The target is a DUF1768 domain-containing protein from Strongyloides.

Target sequence: MQTCKSYTIVNGDYVIFKGKVSQLSNFFEKKFYDEDGTQFLTMEHFFQYKKAIFFNDTATAHRILKAPTALAVKRLARQIRNYNDDEWNMVREEITYKGLIMKFQDPELRAYLKKCYLCGNKPKYFIENSGHPFWGANIRNISSNIIYNQIRGQNKLGVLMNRLARQLFLSR

Starting minibinder sequence: MKKKLLKIQKKKKFSPKNKKIFNEFIKTASPKSLKAAFFLFKYNPKMTSKRMISIIEYLMKFDKK

Here is the predicted structure of the unmutated complex.
Amino acid sequence: MQTCKSYTIVNGDYVIFKGKVSQLSNFFEKKFYDEDGTQFLTMEHFFQYKKAIFFNDTATAHRILKAPTALAVKRLARQIRNYNDDEWNMVREEITYKGLIMKFQDPELRAYLKKCYLCGNKPKYFIENSGHPFWGANIRNISSNIIYNQIRGQNKLGVLMNRLARQLFLSR
Amino acid sequence: MKKKLLKIQKKKKFSPKNKKIFNEFIKTASPKSLKAAFFLFKYNPKMTSKRMISIIEYLMKFDKK
């Protein structure tokens, strides 16, 4: 029986990650806080909470905060009232970026992000190999020579993580 | 984006309170929030003034550090 494998690997110019035990994953469990002091167990909690609030579904937003896992959050997120894809798509990238800022204020996670980003003393490019067509990529052989413009998926999470890492570790 | 948002504001009826909220957003919001609001309102021309203010308040809170 094949088990789903979580990982973070460095291959050439890329940091490729997948799964909830990778600290880079939106499903990684380590609590963090927004500016109001609201606690989130994972980026998925943050993302879906902010979505529920965006659509004025405070009841579902509060249930999301209490959810014990990112999987439970995904199930609750299907119940968000007044959801409109065209509206959400206009803000979801910046919402995710704000969450990444908050998540990586944690000193251990920030140090991990820096270690990955500057592995081999050269800035890396992040790839979430989740198979998601917008947020991630679909790479069959992560040990192969990776040619970025040939990978499937928009890798928007990776792009946002690179934006954050540049801001944190390369700006003066 | 500020001039484009002012045009949208003038086409809709807002209460004096909500007009003040809209004007504060235009004055203080980040460029990314101004852009997001503009395209949200442009691509959803039937959006109510109430929904517009809800989105504005969300984006203003989001812009807080």

All structures and binding outcomes here are computed predictions, not experimental measurements.

In the starting binder's fourth helix, Ile55 rests against target Phe54, while Phe62 lies against target Glu94, Ile95 and Lys98. Will I55V+F62I let the binder engage the target more strongly?

No, it is predicted to engage less strongly. The binder adopts a different pose, with Val55 just grazing target Glu94 and Ile62 meeting target Met90. The smaller side chains may fit the original site poorly, but neither replacement can be blamed alone.

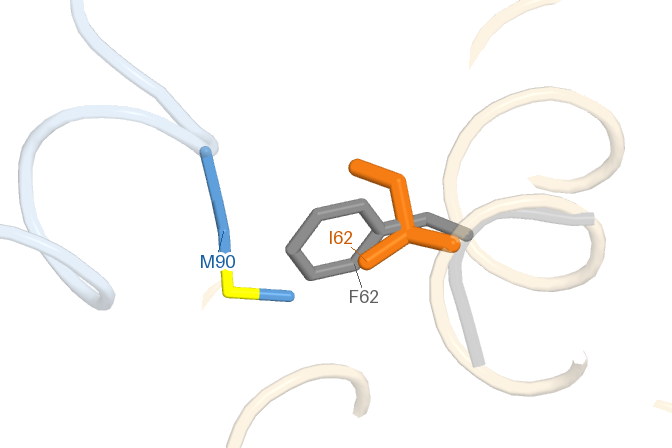
F62I near target Met90, with the old binder laid onto the new pose, the old side chain gray, the new one orange and target residues blue. Dashes in these pictures mark polar contacts in a single prediction; a bond that most other predictions lack is treated as absent in the text.

Binder Leu59, in the same helix, only brushes target Val91, while binder Phe62 covers target Glu94, Ile95 and Lys98. Is L59R+F62Y expected to be affinity-enhancing or affinity-reducing?

It is expected to be strongly reducing. No reliable bound arrangement emerges, so there are no new contacts to interpret. Adding a charge and a hydroxyl near nonpolar target residues may be costly, although their effects cannot be separated.

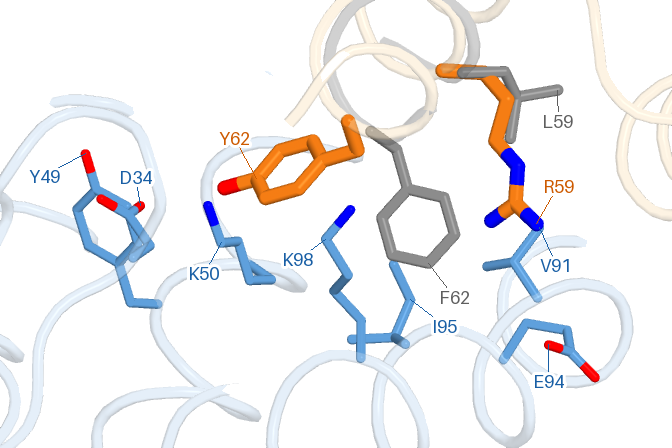
L59R+F62Y laid onto the earlier pose, near target residues including Val91, Glu94, Ile95 and Lys98.

Binder Tyr58, also in helix 4, contacts target Ile53, Phe54 and Ile95 and hydrogen-bonds to the backbone of target Lys50. A turn away, binder Phe62 shares the Ile95 contact. True or false: Y58F+F62W would outperform the running best in binding the target.

False, the two are predicted to tie. Phe58 loses the hydrogen bond but keeps the nonpolar contacts, and Trp62 meets target Lys50, Ile95 and Lys98. The new rings appear to be adequate substitutes, and the starting design remains the running best.

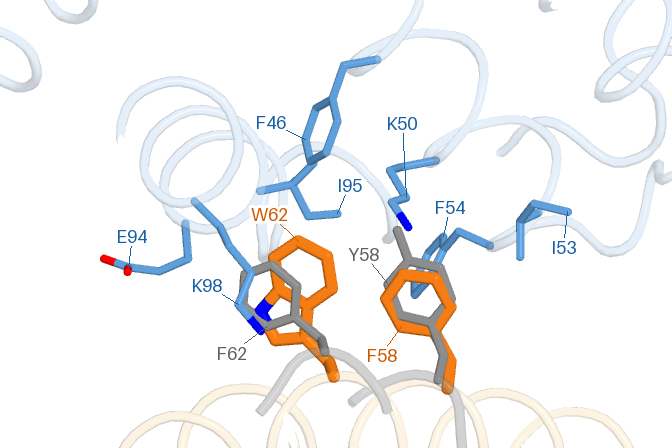
Y58F+F62W among target residues including Lys50, Ile53, Phe54, Ile95 and Lys98.

Besides touching target Glu94, Ile95 and Lys98, binder Phe62 hydrogen-bonds to that lysine through its backbone. Does F62N damage the interface?

Yes, predicted binding suffers badly, and the binder can no longer be placed with confidence. Asparagine's short, polar side chain is probably a poor partner for target Ile95 and the hydrocarbon stretches of Glu94 and Lys98.

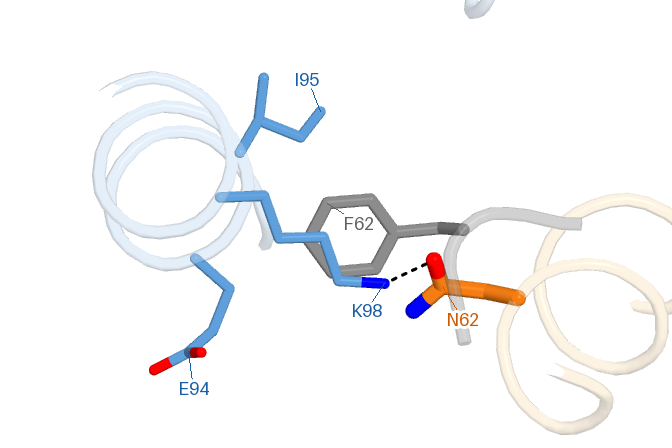
F62N beside target Glu94, Ile95 and Lys98.

In helix 3, binder Leu40 sits against target Glu87 and Met90. How does the L40S variant bind compared with the running best?

It is predicted to bind far more weakly, with no dependable pose. Serine is small and polar, so it probably cannot supply the nonpolar surface that leucine presents to the target's methionine.

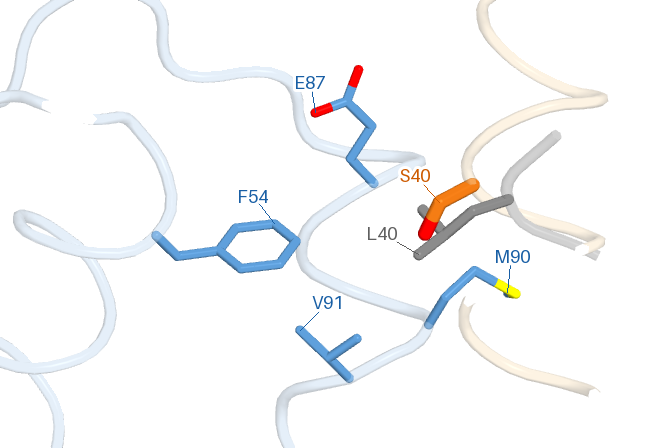
L40S with target Phe54, Glu87, Met90 and Val91.

F62L exchanges the binder ring lying against target Glu94, Ile95 and Lys98 for a branched aliphatic side chain. Does this variant represent an improvement in binding?

Yes, a predicted improvement, and F62L enters the running best. Leu62 keeps the same partners and the backbone hydrogen bond to target Lys98. Elsewhere, binder Met47 leaves target Glu87, and binder Ser54 loses its hydrogen bond to target Asn56. Leucine may fit more comfortably while staying nonpolar, but the contacts alone do not explain the gain.

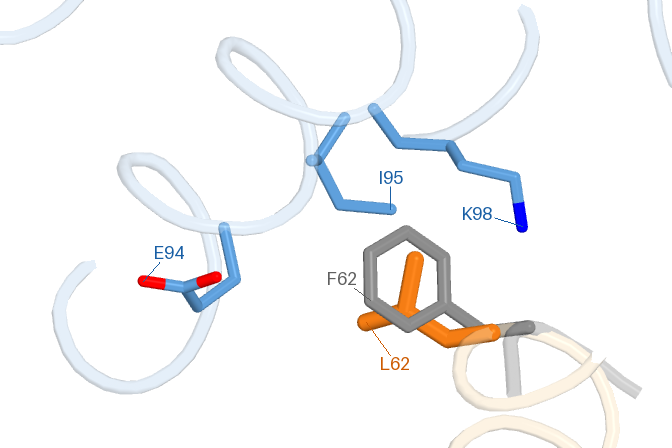
F62L beside target Glu94, Ile95 and Lys98.

Binder Tyr58 spans target Ile53, Phe54 and Ile95 and bonds to the backbone of target Lys50. Will Y58S let the binder engage the target more strongly?

No, less strongly in the prediction. Of those partners, Ser58 retains only Phe54. Binder Met47 and Ser54 regain their contacts and binder Arg51 meets target Phe55, but binder Phe39 and Ile55 lose target Met90 and Phe54, respectively. A hydroxyl without the ring apparently cannot reach across this patch.

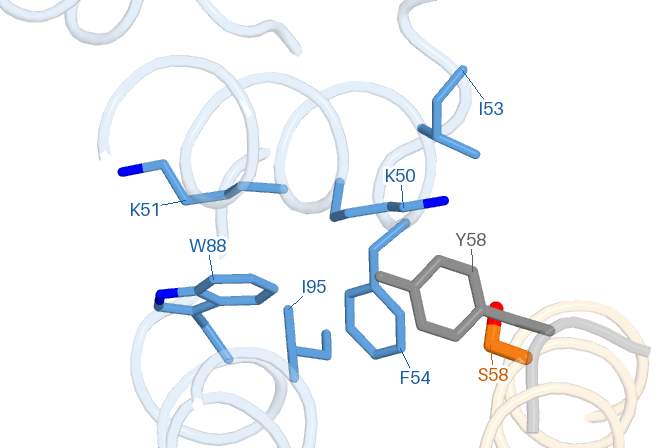
Y58S among target residues including Lys50, Ile53, Phe54 and Ile95.

L40F puts an aromatic ring where binder Leu40 meets target Glu87 and Met90. Is it expected to enhance or reduce affinity?

It is expected to reduce affinity sharply, and no convincing complex forms. Since serine also fares badly here, the position seems to need both nonpolar character and a suitable shape, and the ring may be too bulky.

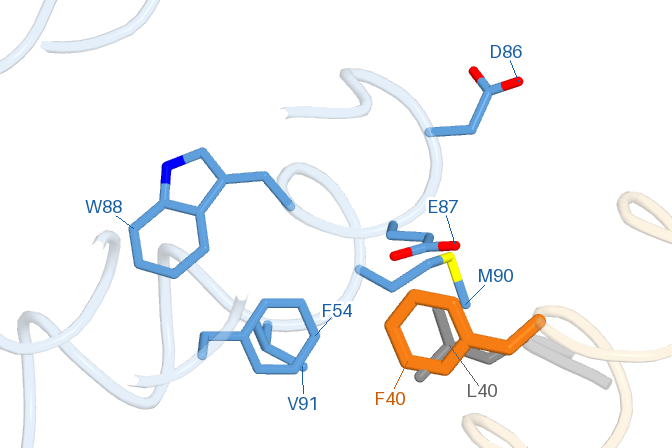
L40F among target residues including Phe54, Glu87, Met90 and Val91.

Lys65, in the loop at the binder's C-terminus, makes no consistent target contact in the running best. True or false: the K65I variant would outperform the running best.

True, it is predicted to bind better, and K65I is carried forward with F62L. Ile65 settles against target Glu35, Lys98 and Met102. This nonpolar anchor seems to outweigh the losses elsewhere: binder Lys32 gives up its packing and salt bridge with target Glu94, and binder Leu62 its backbone hydrogen bond to target Lys98.

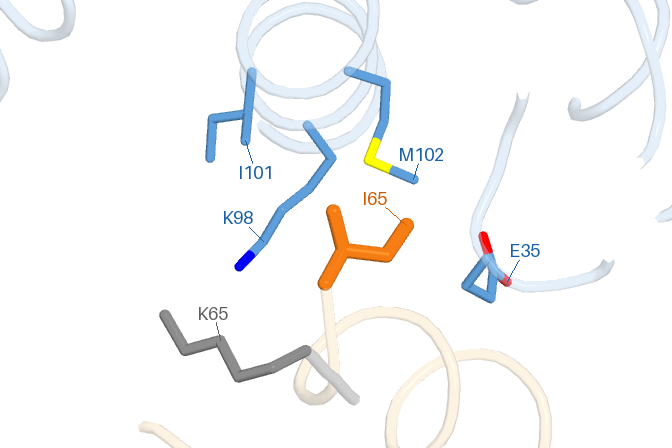
K65I with target Glu35, Lys98, Ile101 and Met102.

Binder Ile65 now touches target Glu35, Lys98 and Met102, while binder Tyr58 engages target Lys50, Ile53, Phe54 and Ile95. Can you tell whether Y58L+I65S damages the interface?

Yes, modelled binding suffers greatly, leaving no trustworthy pose. Removing the aromatic ring and the terminal nonpolar side chain probably weakens both patches, but the share due to each replacement is unknown.

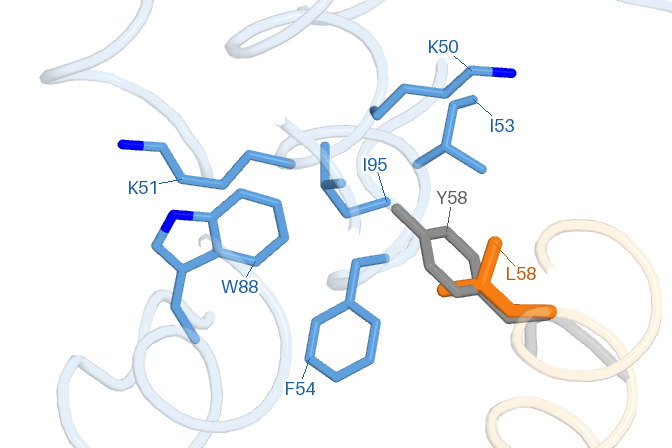
Y58L, with the variant laid onto the earlier pose, near target residues including Lys50, Ile53, Phe54 and Ile95.

Y58F alone removes the hydroxyl from binder Tyr58, which bonds to the backbone of target Lys50 and lays its ring against target Ile53, Phe54 and Ile95. How does this variant bind compared with the running best?

It is predicted to bind about as well, and the running best keeps tyrosine. Phe58 preserves the ring contacts and rests against target Lys50 without the hydrogen bond. This suggests that the ring does most of the work.

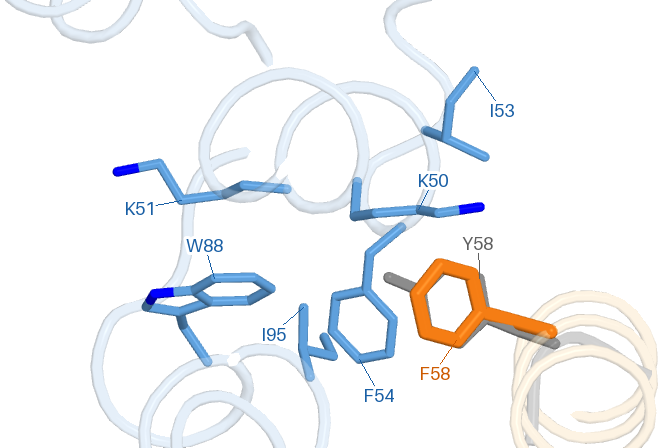
Y58F among target residues including Lys50, Ile53, Phe54 and Ile95.

Y58V places a branched nonpolar side chain where binder Tyr58 meets target Lys50, Ile53, Phe54 and Ile95. Does this variant improve binding?

No, it is a large predicted regression. Val58 reaches only target Phe54. Binder Leu40 loses target Phe54 and binder Leu62 loses target Lys98, although other contacts appear, including the salt bridge from binder Lys32 to target Glu94. Nonpolar character seems insufficient at position 58 without a ring's reach and breadth.

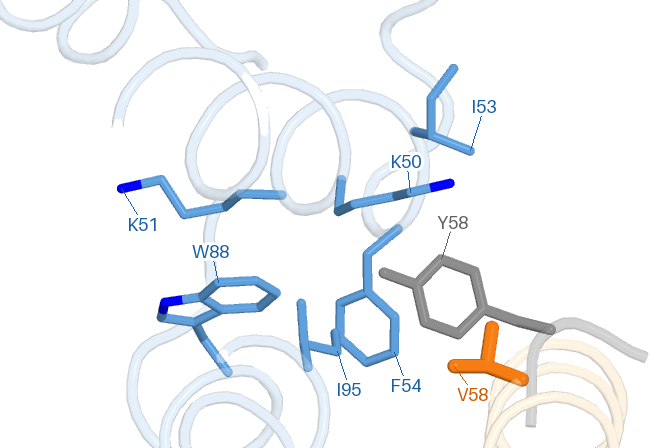
Y58V among target residues including Lys50, Ile53, Phe54 and Ile95.

In the running best, binder Leu40 nestles against target Phe54, Glu87 and Met90. Will L40R let the binder engage the target more strongly?

No, it is predicted to engage far less strongly, and its placement becomes uncertain. Arginine could in principle pair with target Glu87, but its long, charged side chain probably suits the neighbouring phenylalanine and methionine poorly.

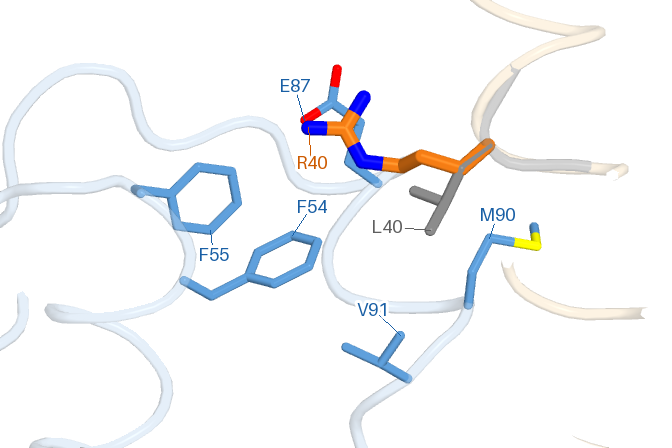
L40R laid onto the earlier pose, with target Phe54, Phe55, Glu87, Met90 and Val91.

Binder Ile65 lies against target Glu35, Lys98 and Met102. Is I65E expected to be affinity-enhancing or affinity-reducing?

It is expected to be reducing. Glu65 still touches target Glu35 and Met102, forms a salt bridge with target Lys50 and bonds through its backbone to target Lys98. Binder Lys32 also regains target Glu94. However, the new negative charge sits near target Asp34 and Asp36, and that repulsion, together with the lost nonpolar surface, may outweigh the polar gains.

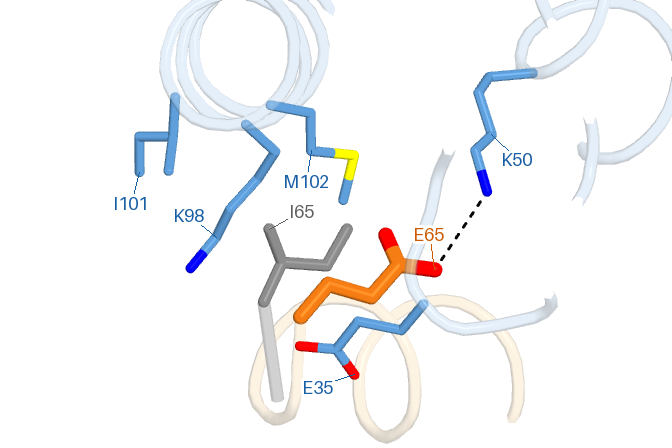
I65E with target Glu35, Lys50, Lys98, Ile101 and Met102.

In helix 4, binder Arg51 forms a salt bridge with target Glu87 and a hydrogen bond to the backbone of target Phe54. True or false: R51Y would outperform the running best.

False, it is predicted to underperform by a wide margin. The binder shifts to another pose, where Tyr51 leans on target Glu94 and hydrogen-bonds to it and to target Arg163. Arginine's paired polar interactions probably help hold the original orientation, and neutral tyrosine cannot reproduce the salt bridge.

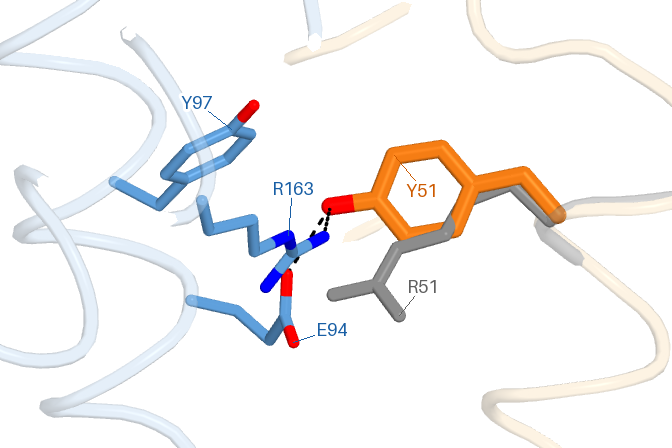
R51Y near target Glu94, Tyr97 and Arg163, with the old binder laid onto the new pose.

Binder Ala36, in helix 3, makes only glancing contact with target Met90 and Val91, while binder Tyr58 engages target Lys50, Ile53, Phe54 and Ile95. Does A36L+Y58F damage the interface?

No, predicted binding benefits, and both replacements join the running best. Leu36 reaches target Glu94, and Phe58 keeps tyrosine's partners without the hydrogen bond. Binder Lys32, Leu40 and Met47 gain contacts with target Glu94, Val91 and Glu87, respectively, while Leu40 loses target Phe54 and Leu62 loses target Ile95. Because Y58F alone ties on the same background, the gain probably comes from adding the larger side chain at position 36, though A36L is not tried by itself.

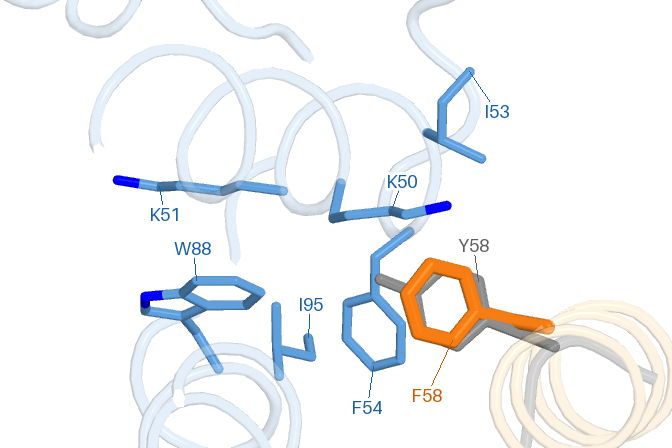
Y58F in the A36L+Y58F variant, near target residues including Lys50, Ile53, Phe54 and Ile95.

Binder Leu62 now rests against target Lys98. How does the L62K variant bind compared with the running best?

It is computed to bind much more weakly. Lys62 brings a positive charge close to target Lys98, while binder Phe58 loses target Lys50 and binder Ile65 loses target Ile101. Repulsion in place of nonpolar packing likely unsettles this end of the helix.

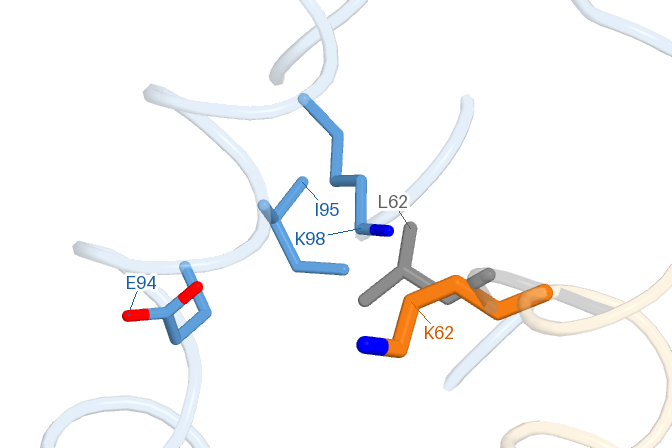
L62K beside target Glu94, Ile95 and Lys98.

Binder Leu40 now contacts target Glu87, Met90 and Val91. Does the L40I variant represent an improvement in binding?

No, predicted binding is neither clearly better nor worse, so leucine stays. Of those target residues, Ile40 keeps only Met90. Set beside serine, phenylalanine and arginine, this suggests that an aliphatic side chain of leucine's size matters more than its exact branching.

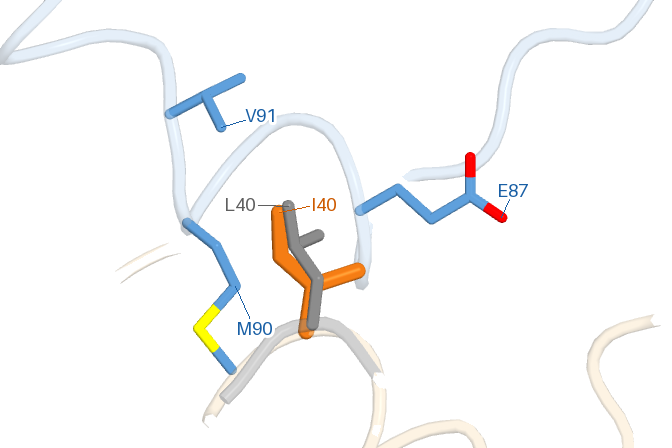
L40I with target Glu87, Met90 and Val91.

The best design overall carries A36L+Y58F+F62L+K65I. It is predicted to bind far better than the starting design, and its interface is modelled with confidence.

Final sequence: MKKKLLKIQKKKKFSPKNKKIFNEFIKTASPKSLKLAFFLFKYNPKMTSKRMISIIEFLMKLDKI

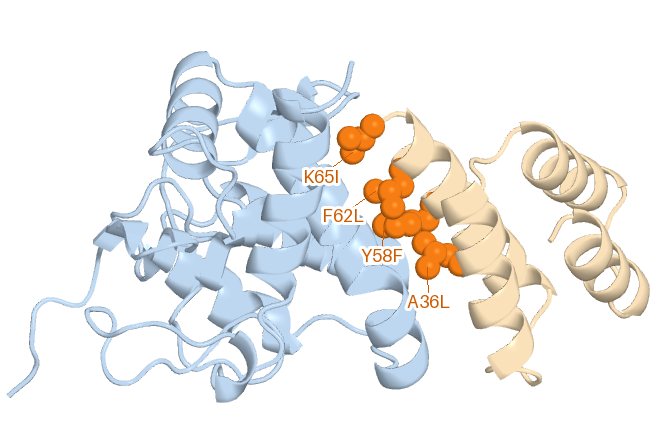
The whole final complex, with the target pale blue, the binder pale orange and the side chains that differ from the start as orange spheres.

Against this target, the predictions favor a binder that presents well-sized nonpolar side chains from helices 3 and 4 and its C-terminus. Binder position 58 calls for an aromatic ring across target Ile53, Phe54 and Ile95, with phenylalanine and tyrosine serving about equally. Position 40 favors leucine or isoleucine against target Met90. Leucine is the best residue tried at position 62, beside target Lys98, and isoleucine at position 65, by target Lys98, Ile101 and Met102. Leucine at position 36 probably adds useful contact with target Glu94. Among polar contacts, the predictions favor keeping binder Arg51, which links target Glu87 and the backbone of target Phe54.

The predictions disfavor short side chains at binder position 58, small polar, aromatic or positively charged ones at 40, asparagine or lysine at 62, glutamate at 65 and tyrosine at 51. They also caution against trading nonpolar packing for a possible salt bridge, since several of this target's charged residues appear to serve well as surfaces for a hydrophobic side chain to rest on.